# Seventeen antibody mutants against Shewanella RecX

RecX is a bacterial protein that regulates the recombinase RecA. The version targeted here came from Shewanella.

Target sequence: MNHALASLARRDHSRNELKLKLLAKGHNALDIERVLDECEAKGYLNDSRYGASVVRSSVLKGHGAARARQAMIAKGLDKEVIQHNLEGCEVDWYAQARAKALKKFGATKPVDAKDRAKRIRYLAGQGFSFDEIAHALDFDPYDME

Starting antibody Fv: VH: QVQLQESGPGLVKPSETLSLTCTVSGFSVSKGDLHWVRQAPGKGLEWLGVIDFEGNTNYNTPFTSRLTISVDTSKNQFSLKLSSVTAADTAVYYCARSVHRALLHWGQGTLVTVSS VL: EIVLTQSPDFQSVTPKEKVTITCRASQMVLTILHWYQQKPDQSPKLLIKHATDLQSGIPSRFSGSGSGTDFTLTINSLEAEDAATYYCQQSRKHPWTFGQGTKLEIK

Structure prediction before any mutation:
């Protein structure tokens, strides 16, 4: 308990993140699970709350939903918590993609198809979906003209 | 230019299946999100459903048991089938295409009357 | 289901005046709300997408604002051809939904 409280006093953790910390310090696995259950019951651990903070951090970095998902995976959050946070978040990924494009490329249109492909690859690497990218760069992804 | 045009019978008997086709030009039906929207006389717009470029469908809740949207890529068409119709299904039916989740291209609409 | 409520349902307006139509969503739709114009016996026409993006070919007297749950369509100097029914529509969540419509008439 005391080692768990010391870690949580410094910052928030996922259940799995704290579990791995306590295992690395040599604590017994059954004792760890009991302590983690007690921390959850008292509200010192909350994976949903922690996931929301990871999403906020990703938004501040100018990342899209795919990068936010990857960040939550890296923090040891399970699949259901990740999906719930992404579905429930009030982040406008279309506006986020447009803001990122404006910051990186300015208000200019792509000069040719090669430049557009470069911009698409950059925004995809930032974690935005193709529809969000098409909105950000103001093109119809399915226009045959 | 992208154009959509609805076609089908203007009169359907109660309990039968309403069947409409949307013919698309300037655009391949395999590369877009394609919708049906209806408007009862004197009423507002009602979204019926969508078929995406991967063939996945999503239908408005009241229609999940009666509505089928499908694509025929060989004819560049998509269609609506609405089973077990009643007088409440009398409406102008529009096909439409969405871009950035907004309905940008609309057909002219076709009136379907459900009557004995 | 996200319900969109427009206000007013009907408005009779003098040419050259400013017209404001509101749309309120029952749940958060972010900026994923669009405005359509429909004239009698015609198909709806997209005016504004994503709350503020004016579509190509739409007169600059039309503008949109808002985010979250409260949205506004503004016509800054009404012209006779603007007599129509106006709809808001959200596409953040399925099912996609429309407002009940706002009918504008010219005095």
């Amino acid at each position: 308990m005391n080692h768990a409280l010391a870690s949580l006093a410094r910052r928030d953790h996922s259940r799995n993140e704290l579990k791995l910390k306590l295992l690395a310090k040599g604590h017994n696995a059954l004792d760890i699970e009991r302590v983690l259950d007690e921390c959850e019951a008292k509200g010192y651990l909350n994976d949903s709350r922690y996931g929301a903070s990871v999403v906020r951090s990703s938004v501040l970095k100018g990342h899209g939903a795919a990068r936010a998902r990857q960040a939550m995976i890296a923090k040891g959050l399970d699949k259901e918590v990740i999906q719930h946070n992404l579905e429930g978040c009030e982040v406008d990924w279309y506006a986020q993609a447009r803001a990122k494009a404006l910051k990186k490329f300015g208000a200019t249109k792509p000069v040719d198809a090669k430049d557009r492909a470069k911009r698409i690859r950059y925004l995809a690497g930032q974690g935005f979906s193709f529809d969000e990218i098409a909105h950000a760069l103001d093109f119809d992804p399915y226009d045959m003209e | 230019q992208v154009q959509l045009q609805e076609s089908g019978p203007g009169l359907v008997k109660p309990s039968e299946t309403l069947s409409l086709t949307c013919t698309v030009s300037g655009f391949s039906v395999s590369k877009g999100d394609l919708h049906w929207v209806r408007q009862a006389p004197g009423k507002g717009l009602e979204w019926l459903g969508v078929i995406d470029f991967e063939g996945n469908t999503n239908y408005n809740t009241p229609f999940t048991s009666r509505l089928t949207i499908s694509v025929d890529t060989s004819k560049n068409q998509f269609s609506l089938k609405l089973s077990s119709v009643t007088a409440a299904d009398t409406a102008v039916y529009y096909c439409a295409r969405s871009v950035h989740r907004a309905l940008l291209h609309w057909g002219q609409g076709t009136l379907v009357t459900v009557s004995s | 289901e996200i319900v969109l409520t427009q206000s007013p349902d009907f408005q009779s307006v003098t040419p050259k005046e400013k017209v404001t139509i509101t749309c309120r969503a029952s749940q958060m739709v972010l900026t994923i709300l669009h405005w359509y114009q429909q004239k009698p016996d015609q198909s709806p026409k997209l005016l504004i997408k994503h709350a503020t993006d004016l579509q190509s070919g739409i007169p600059s007297r039309f503008s949109g604002s808002g985010s979250g749950t409260d949205f506004t369509l503004t016509i800054n100097s009404l012209e006779a051809e603007d007599a129509a029914t106006y709809y808001c529509q959200q596409s953040r969540k399925h099912p996609w939904t429309f407002g009940q419509g706002t009918k504008l008439e010219i005095k």

The site combined helical residues, including Y94, R98 and H135, with acidic loops around D92 and D140. All structures and outcomes below were computed, with no experimental check.

Each mutant was compared with the incumbent, the best design up to that point. Antibody residues are labelled heavy or light and numbered sequentially along each chain; unlabelled residues belong to RecX.

## 1. Heavy S28K and light T31Y

Heavy S28 had no stable contact, while light T31 lay against D92 and hydrogen-bonded to it through backbone and side chain. The mutant ranked far lower, with no reliable pose. Tyrosine may have been too bulky beside D92, though neither substitution was tested alone.

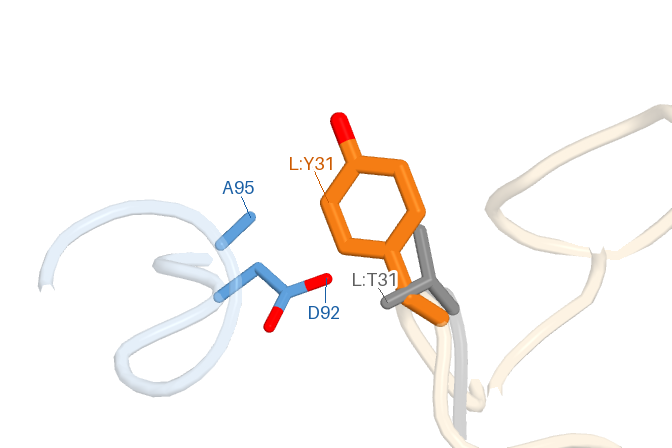
Light T31Y overlaid on the earlier pose near D92 and A95, with the old side chain gray, the new one orange and target residues blue. The close-ups each come from a single predicted structure, whose polar contacts are dashed; the text follows the consensus of the predictions, so the two can differ.

## 2. Light D53W/R92N

Light D53 formed a salt bridge with R98, and light R92 grazed C89. The substitutions were predicted to be harmless, but were not kept. Tryptophan rested against R98, H135 and D138, asparagine found no lasting partner, and light K49 no longer sat near the like-charged R98. Added packing and reduced repulsion may have offset the lost bridge.

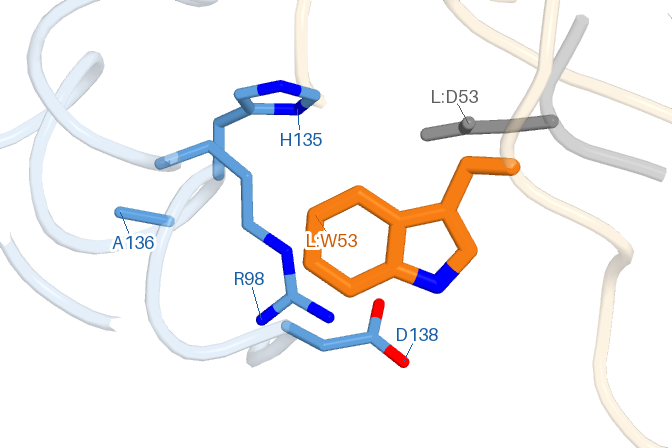
Light D53W with target R98, H135 and D138.

## 3. Light L30T/I32M

Light L30 touched E90 and D92, whereas light I32 had no consistent contact. Computed binding stayed about level, and the incumbent remained. Threonine touched only D92 and methionine reached Y94, so a loss and a gain may have cancelled.

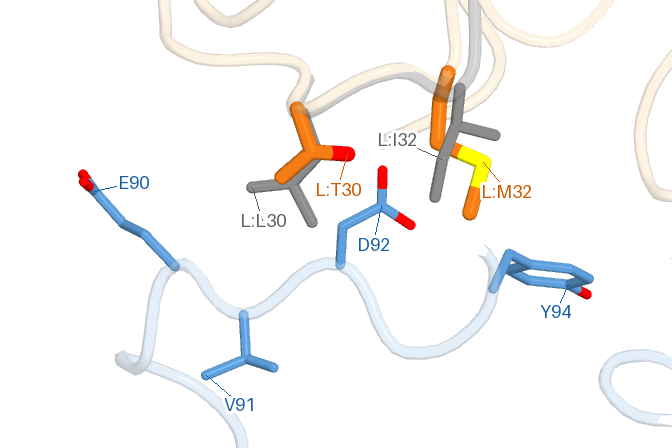
Light L30T/I32M with target E90, D92 and Y94.

## 4. Heavy F53E/R97N

Heavy F53 leaned on Y142, and heavy R97 made a salt bridge with D140. This mutant ranked higher and became the incumbent.

Glutamate made no stable contact, but asparagine settled against Y142, as did heavy V2 and V99, while the heavy K31 backbone hydrogen-bonded to it. Light K49 also lost its proximity to R98. A shorter side chain at heavy 97 plausibly made room for the tyrosine, whose enclosure outweighed the salt bridge.

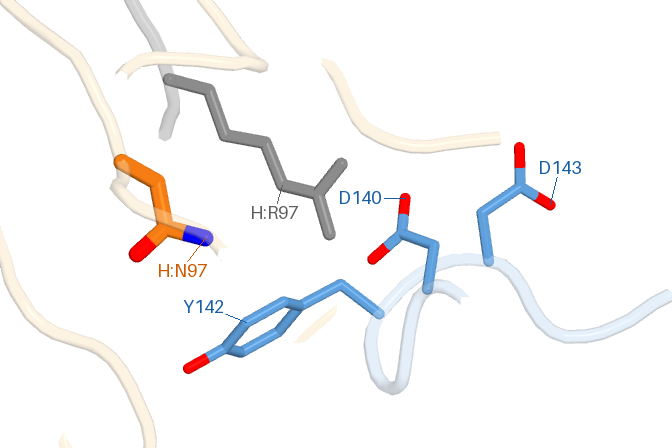
Heavy R97N with target D140, Y142 and D143.

## 5. Heavy N97R and light M28S

Heavy N97 sat against Y142, and light M28 brushed E90. Computed binding went down. Serine still only skimmed E90, while arginine restored the D140 bridge and light R92 gained one with E90. However, Y142 lost packing from heavy V2 and F27 and its bond to heavy K31, and light K49 again approached R98. The added charge pairs apparently could not compensate.

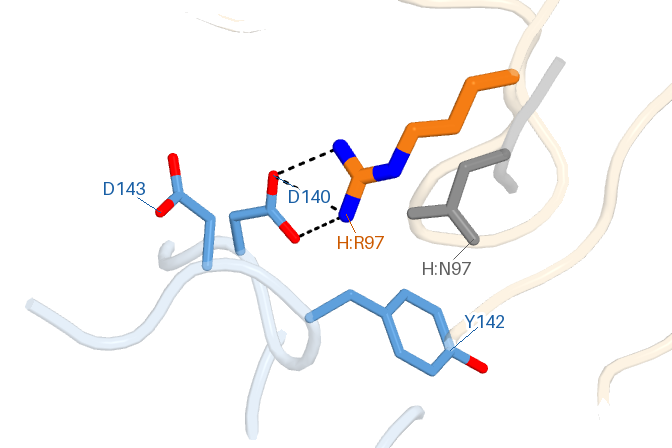
Heavy N97R with target D140, Y142 and D143.

## 6. Heavy H100I and light S91G

Heavy H100 lay against A134 and H135, hydrogen-bonded to their backbones and that of F139, and bonded to D131 through its own backbone. Light S91 had no steady partner. The pair was predicted to strengthen binding and was carried forward.

Isoleucine kept the D131 bond and nestled against Y94 and H135; glycine made no lasting contact. Y94 also gained a hydrogen bond from heavy R101 and packing from light I32. Heavy V99 traded D140 for P141, and heavy N97 slipped off Y142. Better enclosure of Y94 may explain the gain, though the two substitutions were not separated.

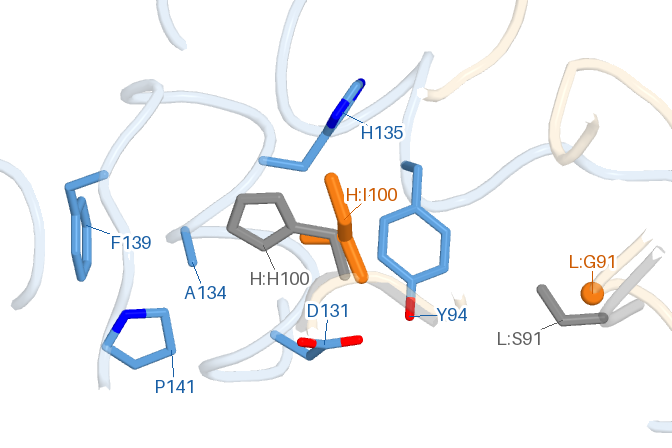
Heavy H100I and light S91G with target Y94, D131, A134 and H135.

## 7. Heavy R101Y

Heavy R101 lay along Y94 and hydrogen-bonded to it. With tyrosine there, the design ranked far lower and could not be placed reliably on RecX. A rigid ring probably could not reproduce arginine's flexible reach, or its positive charge beside an acidic surface.

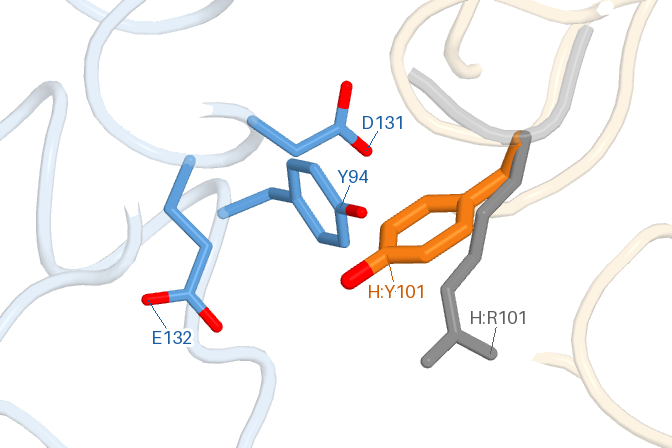
Heavy R101Y overlaid on the earlier pose, with target Y94, D131 and E132.

## 8. Heavy I100N/R101V

Heavy I100 touched Y94 and H135 and bonded to D131 through its backbone; heavy R101 packed and hydrogen-bonded with Y94. Computed binding fell sharply. Asparagine added hydrogen bonds to D131, and heavy N97 and L104 picked up Y142 and D140, respectively. Valine still touched Y94 but could not bond to it, and light I32 lost that ring. The looser hold on Y94 likely outweighed the additions.

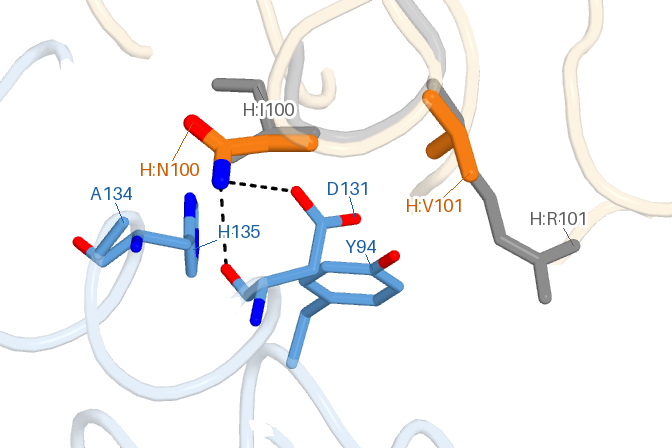
Heavy I100N/R101V with target Y94, D131 and H135.

## 9. Heavy D33I

Heavy D33 made only glancing contact with Y142. The substitution was predicted to be helpful and joined the incumbent. Isoleucine was just as peripheral, but heavy N97 regained Y142 and heavy L104 met D140. The benefit seemed indirect, perhaps from removing a negative charge near an acidic loop.

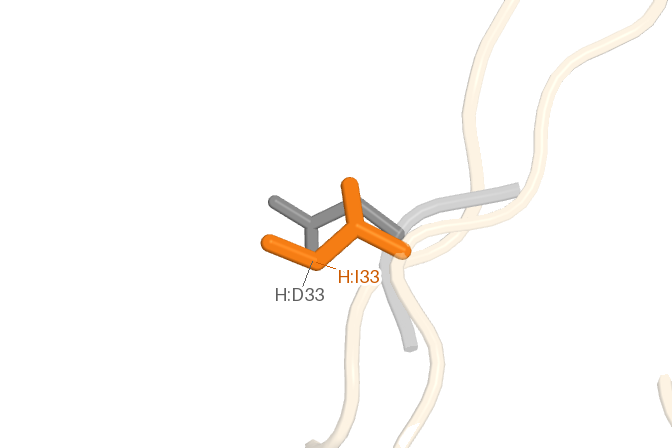
Heavy D33I, with no target residue close enough to draw.

## 10. Heavy I100N and light L30H

Heavy I100 now fitted against Y94, D131, A134 and H135, while light L30 covered E90 and D92. The mutant ranked far below the incumbent and gave no trustworthy pose. As in mutant 8, polar asparagine may have suited this spot poorly, but both cases included a second substitution.

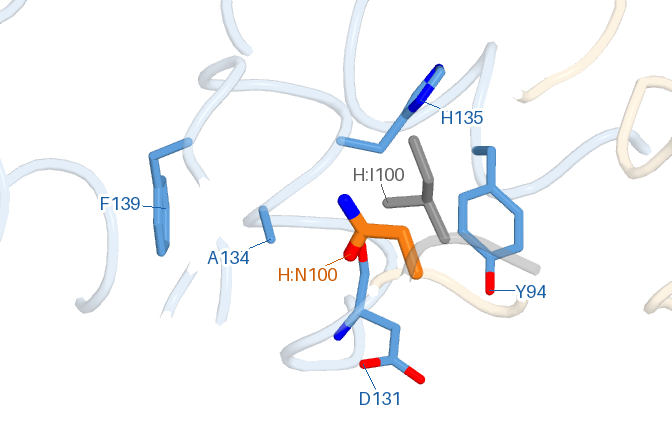
Heavy I100N with target Y94, D131, A134 and H135.

## 11. Heavy G32N/N97H

Heavy G32 scarcely reached Y142, and heavy N97 rested on it. Together the substitutions were predicted to be very harmful. Both new side chains touched Y142, and asparagine hydrogen-bonded to it, but the heavy K31 backbone bond disappeared and heavy L104 and H105 lost D140. Extra bulk around the tyrosine may have displaced the target loop.

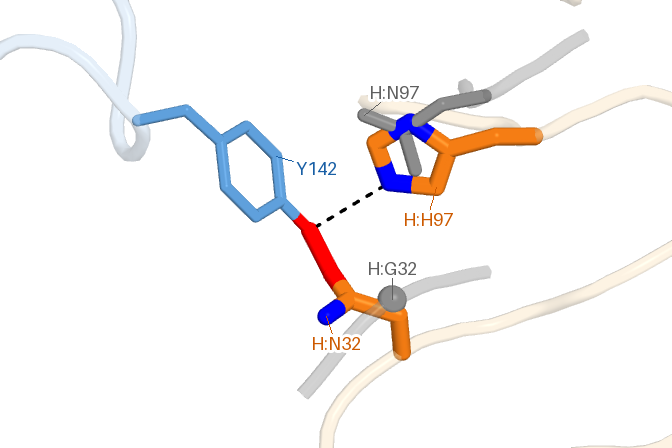
Heavy G32N/N97H with target Y142.

## 12. Heavy V99H/H105R

Heavy V99 contacted P141 and Y142, and heavy H105 hydrogen-bonded to D140. This pair ranked lower. The new histidine kept P141 and bonded to the F139 backbone but left Y142, while arginine formed a salt bridge with D140. Heavy N97 lost Y142, heavy I100 lost A134 and heavy L104 lost D140. Polar gains again appeared not to repay lost packing.

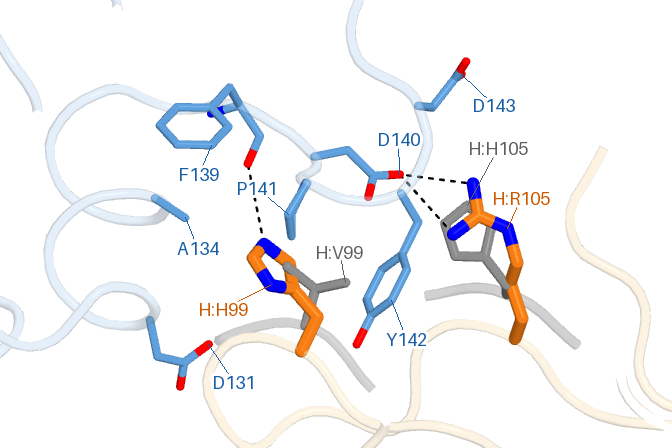
Heavy V99H/H105R with target F139, D140, P141 and Y142.

## 13. Heavy F27L/R101W

Heavy F27 bordered Y142, while heavy R101 packed and hydrogen-bonded with Y94. Predicted binding weakened greatly, and no dependable pose emerged. This echoed mutant 7, suggesting that aromatic rings fitted badly at heavy 101, although the smaller leucine beside Y142 may have contributed.

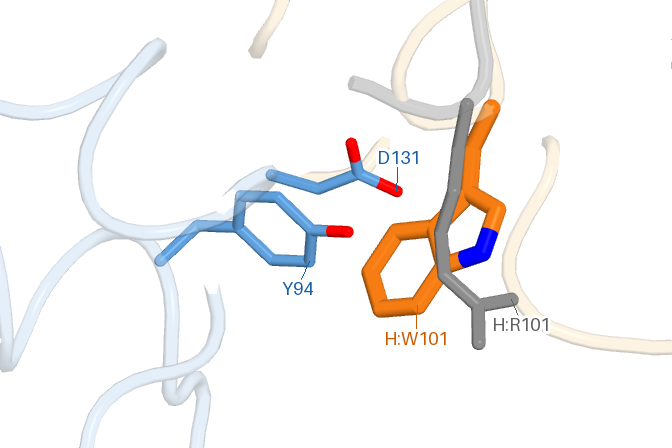
Heavy R101W with target Y94 and D131.

## 14. Heavy K31T and light T31V

Heavy K31 bonded to Y142 through its backbone, and light T31 held D92 through backbone and hydroxyl. The mutant ranked far lower, its placement uncertain. Valine resembles threonine in shape but lacks the hydroxyl, so losing that bond was a plausible cause. An effect of the heavy substitution could not be excluded.

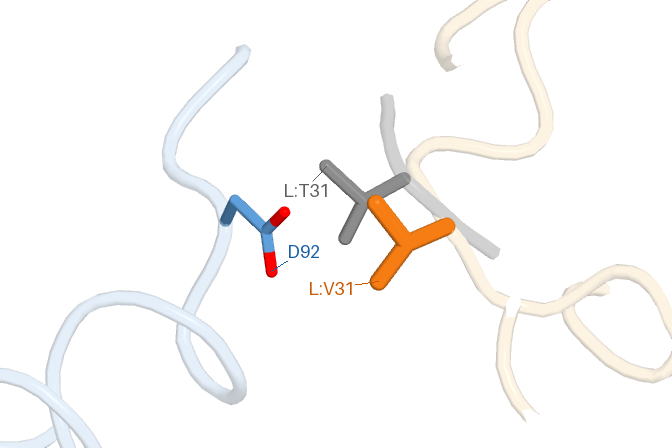
Light T31V with target D92.

## 15. Heavy N97R/I100H

Heavy N97 touched Y142, and heavy I100 sat among Y94, D131, A134 and H135. Restoring the starting residues sent computed binding steeply down. Arginine bridged to D140 and touched Y142, and histidine bonded to the H135 and F139 backbones but left Y94. Heavy V2, F27 and V99 all lost Y142, although heavy K31 gained packing there. Poorer coverage of both tyrosines probably drove the decline.

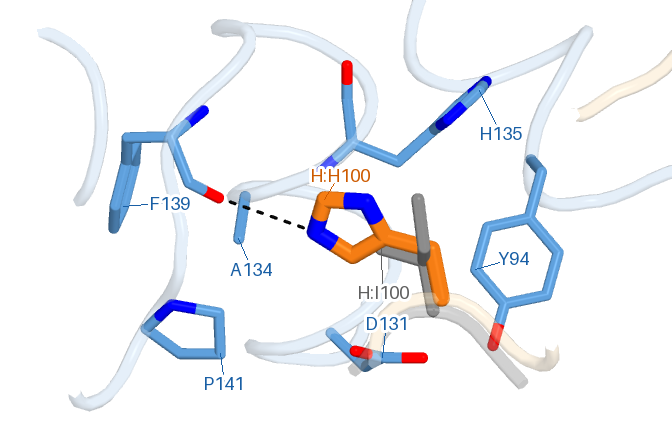
Heavy I100H with target Y94, D131, H135 and F139.

## 16. Heavy I100M

Heavy I100 packed against Y94, D131, A134 and H135, with a backbone bond to D131. Methionine was predicted to weaken binding. It kept all those contacts, so they did not explain the result. Elsewhere, heavy N97 lost Y142 and heavy L104 and H105 lost D140, hinting that branched isoleucine positioned the loop better than flexible methionine.

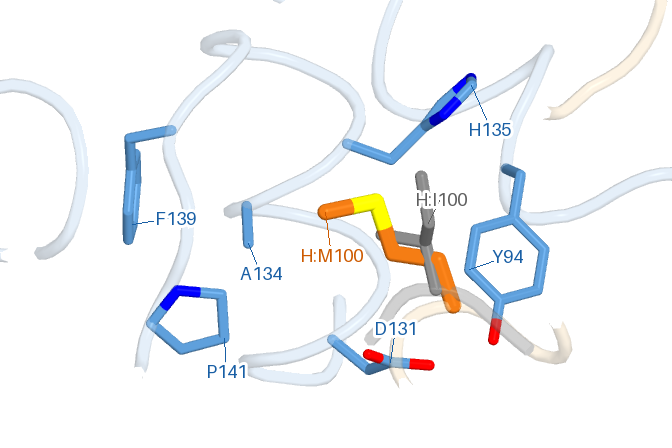
Heavy I100M with target Y94, D131, A134 and H135.

## 17. Heavy N97R

Heavy N97, lying against Y142, was this time changed alone. The mutant ranked far lower. Arginine bridged to D140 and still touched Y142, but heavy V2 and F27 lost the ring, and heavy V99 shifted from P141 to D140. This isolated arginine's predicted cost and supported the idea that a long side chain here disturbed the tyrosine's pocket.

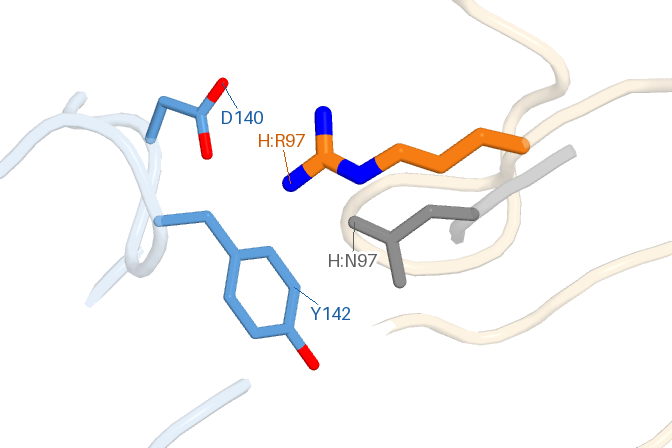
Heavy N97R with target D140 and Y142.

## The final design and what RecX favored

Mutant 9 was the overall best and ranked far higher than the start. It carried heavy D33I/F53E/R97N/H100I and light S91G.

Final sequence: VH: QVQLQESGPGLVKPSETLSLTCTVSGFSVSKGILHWVRQAPGKGLEWLGVIDEEGNTNYNTPFTSRLTISVDTSKNQFSLKLSSVTAADTAVYYCANSVIRALLHWGQGTLVTVSS VL: EIVLTQSPDFQSVTPKEKVTITCRASQMVLTILHWYQQKPDQSPKLLIKHATDLQSGIPSRFSGSGSGTDFTLTINSLEAEDAATYYCQQGRKHPWTFGQGTKLEIK

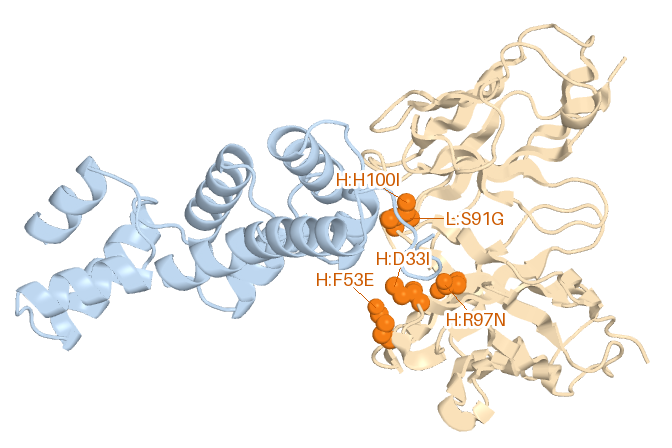
The final complex, with RecX pale blue, the antibody pale orange and side chains that differ from the start as orange spheres.

The predictions favored close packing around two target tyrosines. Y142 sat among heavy V2, F27, N97 and V99, bonded to the heavy K31 backbone, with heavy L104 and H105 holding nearby D140. This region preferred compact asparagine at heavy 97 and isoleucine over aspartate at heavy 33. Y94 and its neighboring helix preferred a branched hydrophobic residue at heavy 100 and arginine at heavy 101, supported by light I32 and H50.

At D92, the predictions were consistent with keeping a small hydroxyl side chain at light 31. Light 30, 32 and 53 appeared more tolerant, while the separate contributions of heavy F53E and light S91G remained unknown.

The predictions argued against bulk at heavy 97, polar or flexible replacements at heavy 100, and aromatic rings at heavy 101. Even on this acidic surface, they disfavored new salt bridges and hydrogen bonds that came at the expense of packing around Y94 or Y142.